# Tuning a nanobody against a cyanophage baseplate protein

The target is a Pam3 plug gp18 domain-containing protein, a cyanophage baseplate protein from unclassified Caudoviricetes; the sequence may cover just one domain.

Target: MAQYLKIDLVEKYNNSYSVILEEVEYRIEIKYNRRNDGWYLSFYDPQTYDLDADDNSDSMILGGKKLMPNQNILWRSNDDRLPTGVLAPMDTTRSENPAPVSLDNLGTSKQYELIYFTRQQVIDSQDG

Starting nanobody: EVQLQASGGGLVQPGGSLRLSCAASGISPFFGVRSWYRQAPGKQREVVATIVLPDFTKYQDSVEGRFTISRDMAKNTVYLQMNSLKPEDTAVYFCNAAPILDLNEQYWGQGTQVTVSS

This is the structural model for those sequences.
């Protein structure tokens, strides 16, 4: 089944979540960059991630992926610690010319919601 | 060859109901994103309801609570149940399918006319 990542943007610019994807736990950060009006997502090893640290680069598995409408942020990633499904900000309005993912349109019940499809779901969707 | 066949349109009185069907062939019943659109005369085509498999649903504000998108996996068919119909719902309704990985690869069905008038 698809897994919807609940994103409560409690902190205006920096948000951090623990998630389980296909039975593996990850720490995910979602950070806003004011200079380009964009959101960036990173994956971290939860065993070495320190909530109180300013720098978690040693725990990083995947860093700084810009959230683009309907695009798999795991695309071209070859680190075998990462999940093998599709994680994307899905445009729930299905616009033909969607607005960029930006400060006010990402999150639960907003235009863009983060959704994870498992590897098996992706395979099943491609049978013709 | 991918084909989508929309049906179930017609003429109804305000407050009435219709059920639209979109039968698909040439794609998986688990095919990514399925939607209903509508186009009223003189207006741009707009999305009405979307179902993202397995069961995430989203509706245009003006139809939420009145319309329900659903699917029958065995028949590879997506439905739009339209209740409490209003004259403003008068439009040609189209079904659409897109893969999760490439929303630019969209498949469209033929339209079916829905007319709501007293």
């Amino acid at each position: 089944m698809a897994q919807y990542l609940k994103i409560d943007l409690v902190e205006k610019y920096n948000n951090s979540y623990s998630v389980i994807l296909e039975e593996v736990e990850y720490r995910i950060e979602i950070k806003y960059n004011r200079r380009n009006d964009g959101w960036y997502l990173s994956f971290y090893d939860p065993q070495t991630y320190d909530l109180d640290a300013d720098d978690n680069s040693d725990s990083m598995i995947l860093g700084g992926k810009k959230l683009m409408p309907n695009q798999n942020i795991l695309w071209r990633s070859n680190d075998d610690r990462l999940p093998t499904g599709v994680l994307a900000p899905m445009d729930t309005t299905r616009s033909e010319n969607p607005a960029p993912v930006s400060l006010d349109n990402l999150g639960t019940s907003k235009q863009y919601e983060l959704i994870y499809f498992t590897r098996q779901q992706v395979i099943d969707s491609q049978d013709g | 060859e991918v084909q989508l066949q929309a049906s179930g349109g017609g003429l109804v009185q305000p407050g009435g109901s219709l059920r639209l069907s979109c039968a698909a062939s040439g794609i998986s019943p688990f095919f990514g994103v399925r939607s209903w659109y509508r186009q009223a005369p003189g207006k741009q085509r707009e999305v009405v309801a979307t179902i993202v498999l397995p069961d995430f649903t989203k509706y245009q504000d003006s139809v939420e609570g009145r319309f329900t998108i659903s699917r029958d996996m065995a028949k590879n068919t997506v439905y739009l149940q339209m209740n409490s119909l209003k004259p403003e719902d008068t439009a040609v309704y189209f079904c659409n399918a897109a893969p999760i990985l490439d929303l630019n690869e969209q498949y469209w069905g033929q339209g079916t006319q829905v007319t709501v008038s007293s």

The site spans a helix around target Asp124, strands carrying Met90 and Phe117, and loops bearing Asn70 and Arg94. Numbering is sequential, not an antibody scheme. All structures and outcomes here are computed predictions and may not match real binding.

## 1. Position 32

Q: Binder Gly32, in CDR1, grazes target Ser125. Is predicted binding diminished by Gly32 to Ser?

A: Yes, greatly, and the starting design remains the current lead. No reliable pose emerges. The loop may need glycine's small size or backbone freedom.

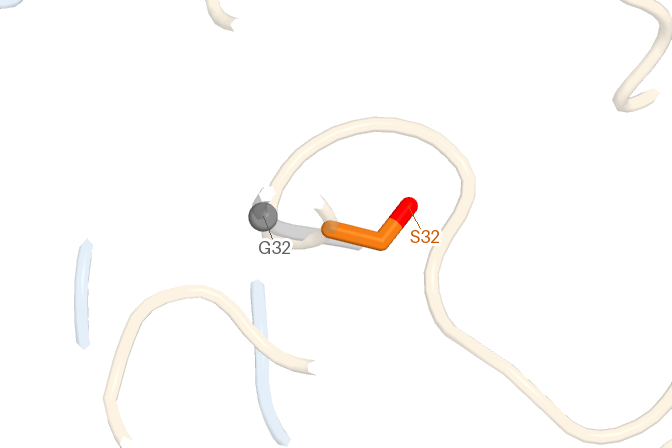
Gly32 to Ser on the earlier pose, old side chain gray and new orange, with no target residue (blue in close-ups) near enough to draw. These views use one predicted model apiece and draw its polar contacts as dashes; a bond that most other predictions lack is treated as absent in the text.

## 2. Position 98

Q: Binder Ala98, in CDR3, brushes target Arg94. If we introduce Ala98 to Gly, should we expect improvement?

A: No, expect a steep decline. The variant cannot be placed confidently, perhaps because glycine loosens the base of CDR3.

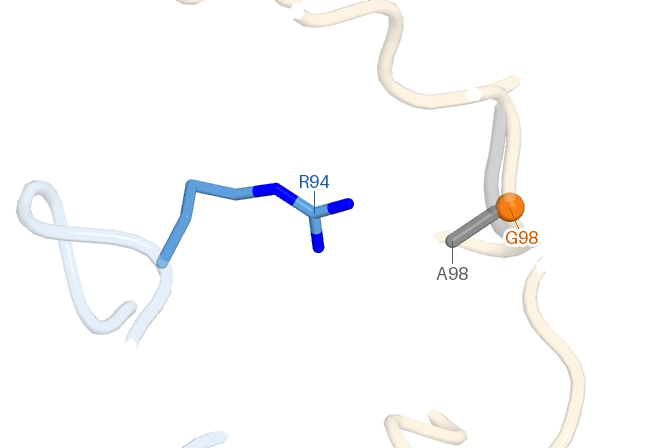
Ala98 to Gly on the earlier pose, with target Arg94.

## 3. Position 53

Q: Binder Leu53, in CDR2, just reaches target Ala2. Is the binder predicted to bind better with Leu53 to Ser?

A: Yes, and this becomes the current lead. Serine grazes target Tyr4. Binder Phe56 gains target Ile115 and binder Ile100 gains target Gln121, while binder Val33 loses target Arg94. Shedding an underused hydrophobic side chain may let the loops settle.

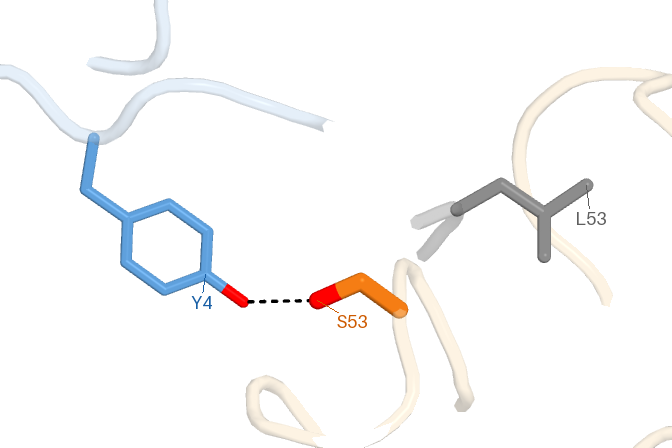
Leu53 to Ser, with target Tyr4.

## 4. Positions 56 and 105

Q: Binder Phe56 (CDR2) rests against target Tyr4, Met90 and Ile115; binder Glu105 (CDR3) makes no lasting contact. Do Phe56 to Tyr and Glu105 to Val improve predicted binding?

A: It appears so, and both carry forward. Tyrosine keeps the ring's contacts and hydrogen-bonds to target Glu113, while valine remains uninvolved. The bond plausibly helps, but neither change is tested alone.

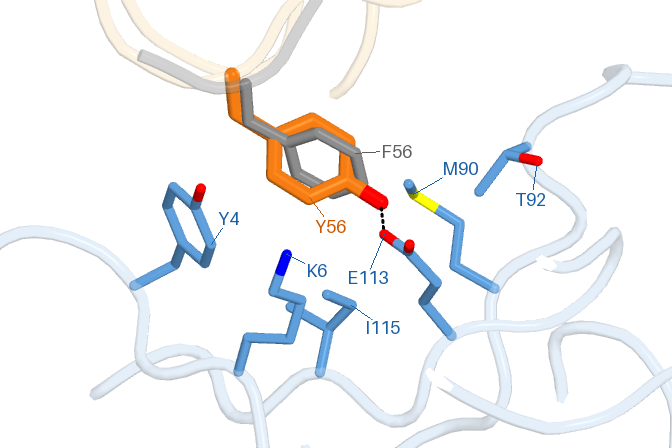
Phe56 to Tyr, with target Tyr4, Met90, Glu113 and Ile115.

## 5. Position 104

Q: Binder Asn104, in CDR3, hydrogen-bonds to target Asn70 and the backbone of target Pro69. Would an Asn104 to Ile variant be expected to outcompete the current lead?

A: No, plausibly it would lose. Isoleucine touches target Asn70 and Gln71, and binder Tyr56 reaches target Lys6, but these contacts probably cannot replace two hydrogen bonds.

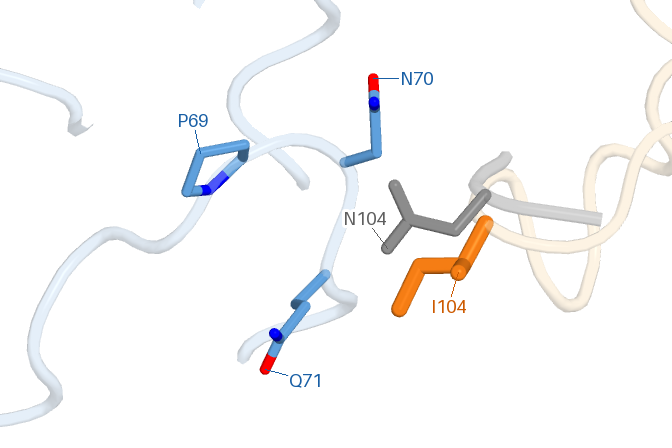
Asn104 to Ile, with target Pro69, Asn70 and Gln71.

## 6. Position 100

Q: Binder Ile100, in CDR3, sits against target Val86, Phe117 and Ser125. Is predicted binding diminished by Ile100 to Leu?

A: Yes, so isoleucine stays. Leucine gains target Gln121 and Val122 but loses Val86. Isoleucine's branch near the backbone may fit this hydrophobic patch better.

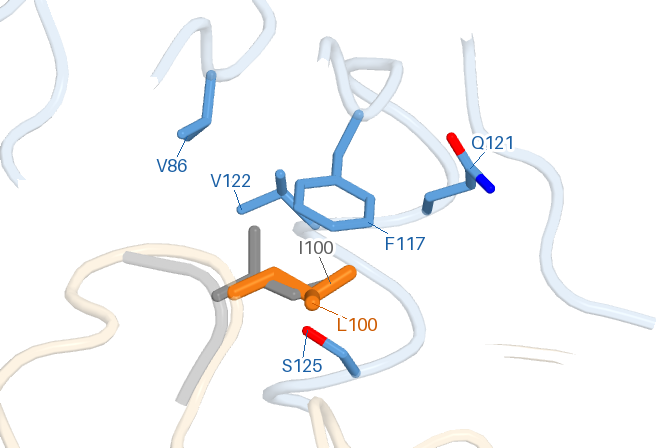
Ile100 to Leu, with target Val86, Phe117, Gln121, Val122 and Ser125.

## 7. Positions 101 and 103

Q: In CDR3, binder Leu101 contacts target Val122 and Gln126. Binder Leu103 contacts target Asn70 and Met90, its backbone hydrogen-bonding to target Arg94. Should we expect improvement from Leu101 to Phe with Leu103 to Gly?

A: No, expect a large decline. Phenylalanine meets target Val86 and Val122, but glycine holds nothing steadily. Other contacts rearrange, with binder Ser28 losing the target helix. Added bulk, lost packing or both could be responsible.

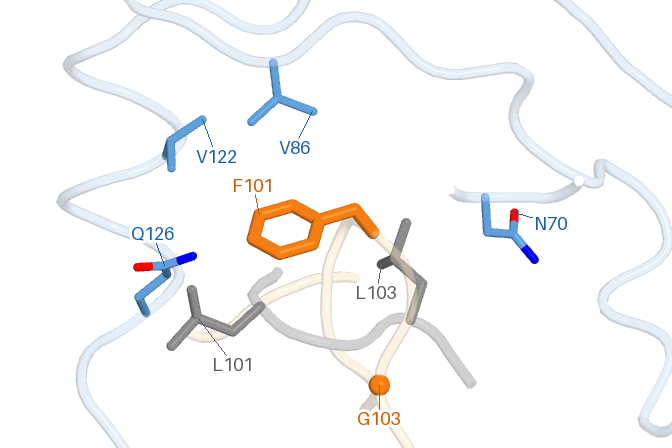
Leu101 to Phe and Leu103 to Gly, the old binder laid onto the new pose, with target Asn70, Val86, Val122 and Gln126.

## 8. Positions 56 and 103

Q: Binder Tyr56 and Leu103 both touch target Met90, and Tyr56 bonds to target Glu113. Is predicted binding better with Tyr56 to Glu and Leu103 to Ser?

A: No, far worse, with no dependable pose. Both changes remove hydrophobic surface, and glutamate may repel target Glu113, though their effects cannot be separated.

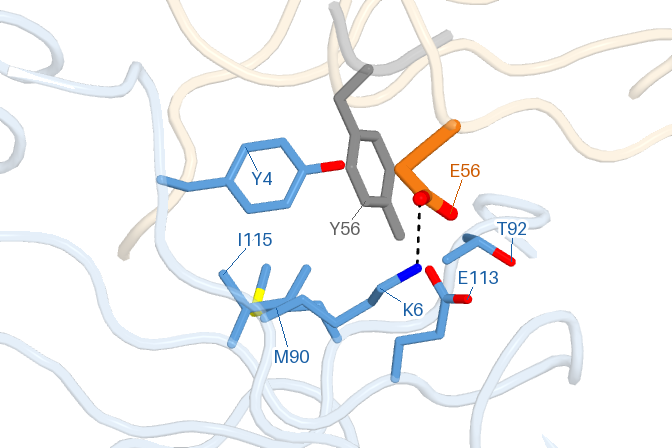
Tyr56 to Glu, with target Tyr4, Met90, Glu113 and Ile115.

## 9. Position 35

Q: Binder Ser35, in CDR1, lightly touches target Arg94. Is the binder improved by Ser35 to Gly?

A: It appears not; predicted binding worsens. Glycine makes no steady contact and may leave a gap or weaken the local fold.

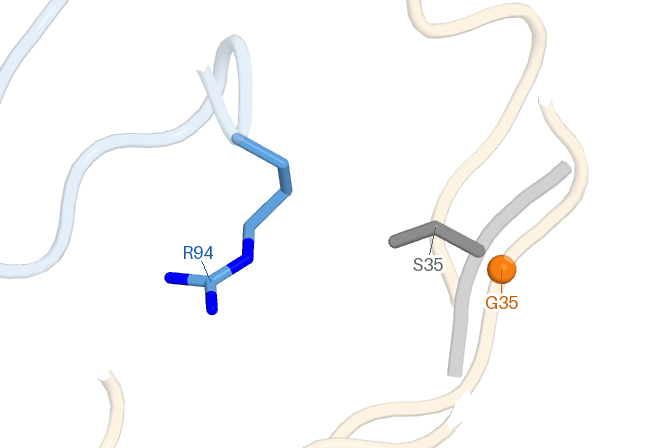
Ser35 to Gly, with target Arg94.

## 10. Position 30

Q: Binder Phe30, in CDR1, leans on target Asp124. Would a Phe30 to Tyr variant outcompete the current lead?

A: Plausibly not; they are predicted to be evenly matched, so phenylalanine stays. Tyrosine keeps the contact, and its hydroxyl apparently adds nothing.

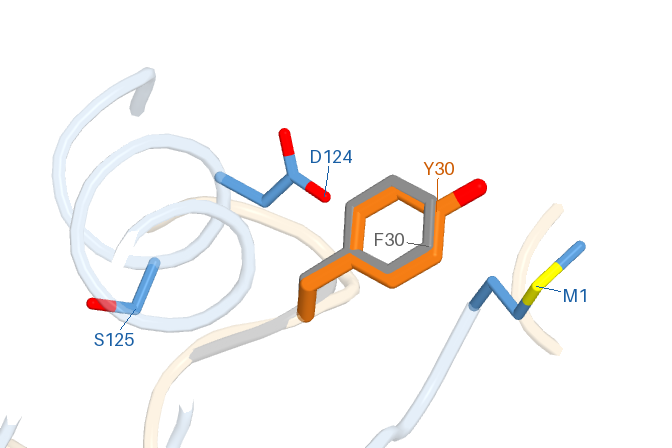
Phe30 to Tyr, with target Met1, Asp124 and Ser125.

## 11. Positions 35 and 100

Q: Binder Ser35 skims target Arg94, and binder Ile100 meets target Val86, Phe117 and Ser125. Do Ser35 to Thr and Ile100 to Met diminish predicted binding?

A: Yes, so neither is kept. Threonine presses against target Arg94 and binder Tyr56 reaches target Lys6, but methionine, like leucine, trades target Val86 for Gln121 and Val122. That parallel suggests position 100 matters without clearing the threonine.

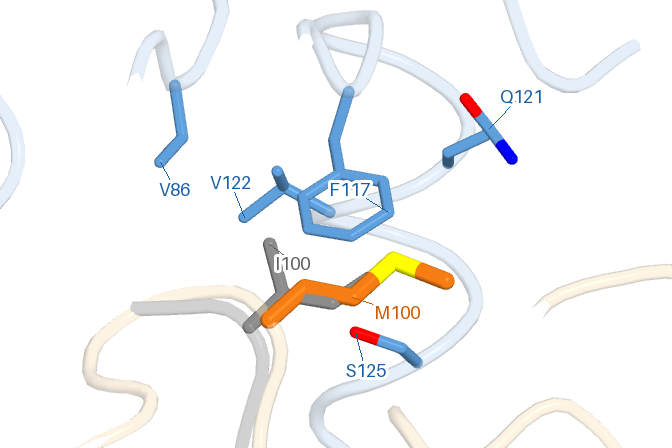
Ile100 to Met, with target Val86, Phe117, Gln121, Val122 and Ser125.

## 12. Position 106

Q: Binder Gln106, in CDR3, brushes target Arg94, Ser95 and Glu96. If we introduce Gln106 to His, should we expect improvement?

A: Yes, improvement is expected, making this the current lead. Histidine grazes only target Arg94 and Ser95, and binder Leu101 loses target Gln126. These contacts do not explain the gain.

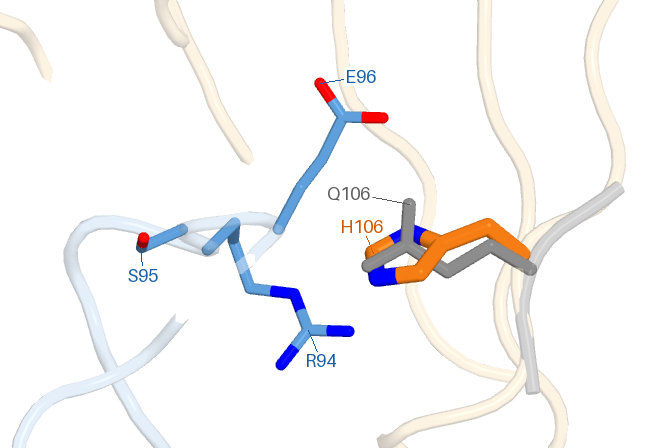
Gln106 to His, with target Arg94, Ser95 and Glu96.

## 13. Position 30

Q: Binder Phe30 still rests on target Asp124. Is predicted binding better with Phe30 to His?

A: No, about the same, and the current lead stands. Histidine preserves the contact, suggesting that various flat rings suffice.

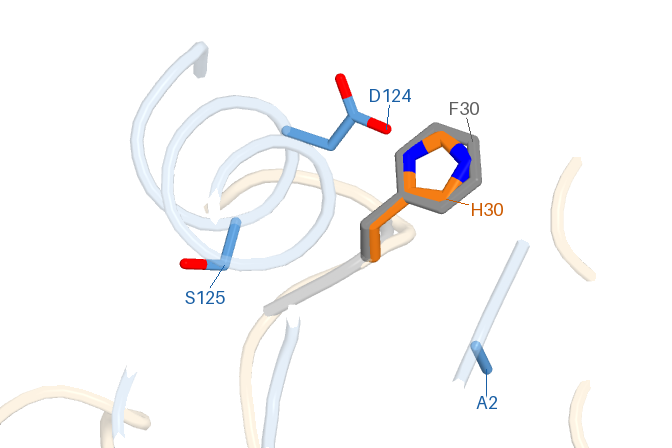
Phe30 to His, with target Ala2, Asp124 and Ser125.

## 14. Positions 30 and 98

Q: Binder Phe30 contacts target Asp124, and binder Ala98 skims target Arg94. Is the binder improved by Phe30 to His with Ala98 to Ser?

A: It appears not; predicted binding is much the same, and neither is kept. Histidine retains its contact, serine hydrogen-bonds to target Arg94, and binder Leu101 regains target Gln126. Since histidine alone is neutral, serine seems tolerated, its bond perhaps only replacing one to water.

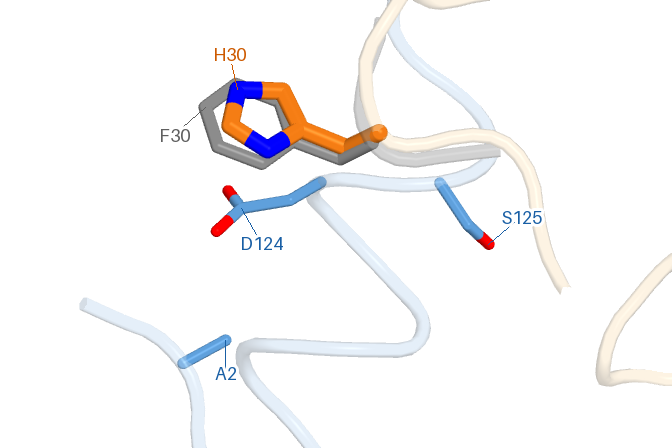
Phe30 to His, with target Ala2, Asp124 and Ser125.

## 15. Position 28

Q: Binder Ser28, in CDR1, touches target Ser125 and hydrogen-bonds to the backbone of target Asp124. Would a Ser28 to Asn variant be expected to outcompete the current lead?

A: Plausibly not; they look evenly matched, so serine stays. Asparagine keeps both interactions and also bonds to the backbone of target Asp127, near the chain's end, where flexibility may limit the benefit.

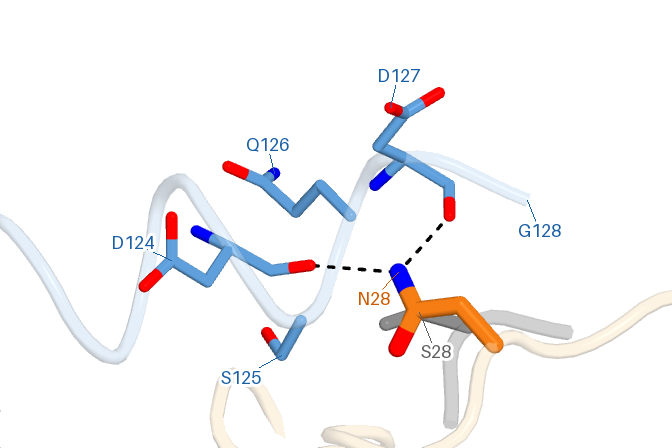
Ser28 to Asn, with target Asp124, Ser125 and Asp127.

## What this target wants

The best design combines Leu53 to Ser, Phe56 to Tyr, Glu105 to Val and Gln106 to His. It is predicted to bind far better than the start, with a confidently modelled interface.

Final nanobody: EVQLQASGGGLVQPGGSLRLSCAASGISPFFGVRSWYRQAPGKQREVVATIVSPDYTKYQDSVEGRFTISRDMAKNTVYLQMNSLKPEDTAVYFCNAAPILDLNVHYWGQGTQVTVSS

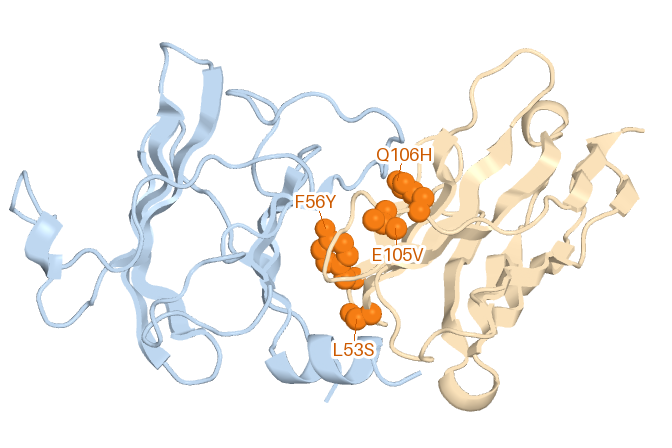
The final complex, target pale blue and binder pale orange, with changed side chains as orange spheres.

The predictions favor hydrophobic packing edged with hydrogen bonds. Binder Ile100 covers target Val86 and Phe117, binder Leu101 meets target Val122, and binder Leu103 and Tyr56 share target Met90. On the polar side, binder Tyr56 bonds to target Glu113, binder Asn104 to the target's Asn70 loop, and binder Ser28 to its helix. Untested framework residues also contribute: binder Tyr37 holds target Arg94, and binder Arg45 forms a salt bridge with target Glu96.

Elsewhere on the binder, they favor serine at 53, histidine at 106 and glycine at 32, and accept several rings at 30. They disfavor glycine at 35 or 98, leucine at 100, isoleucine at 104, and both paired changes that remove Leu103. Extra contacts alone do not guarantee better predicted binding.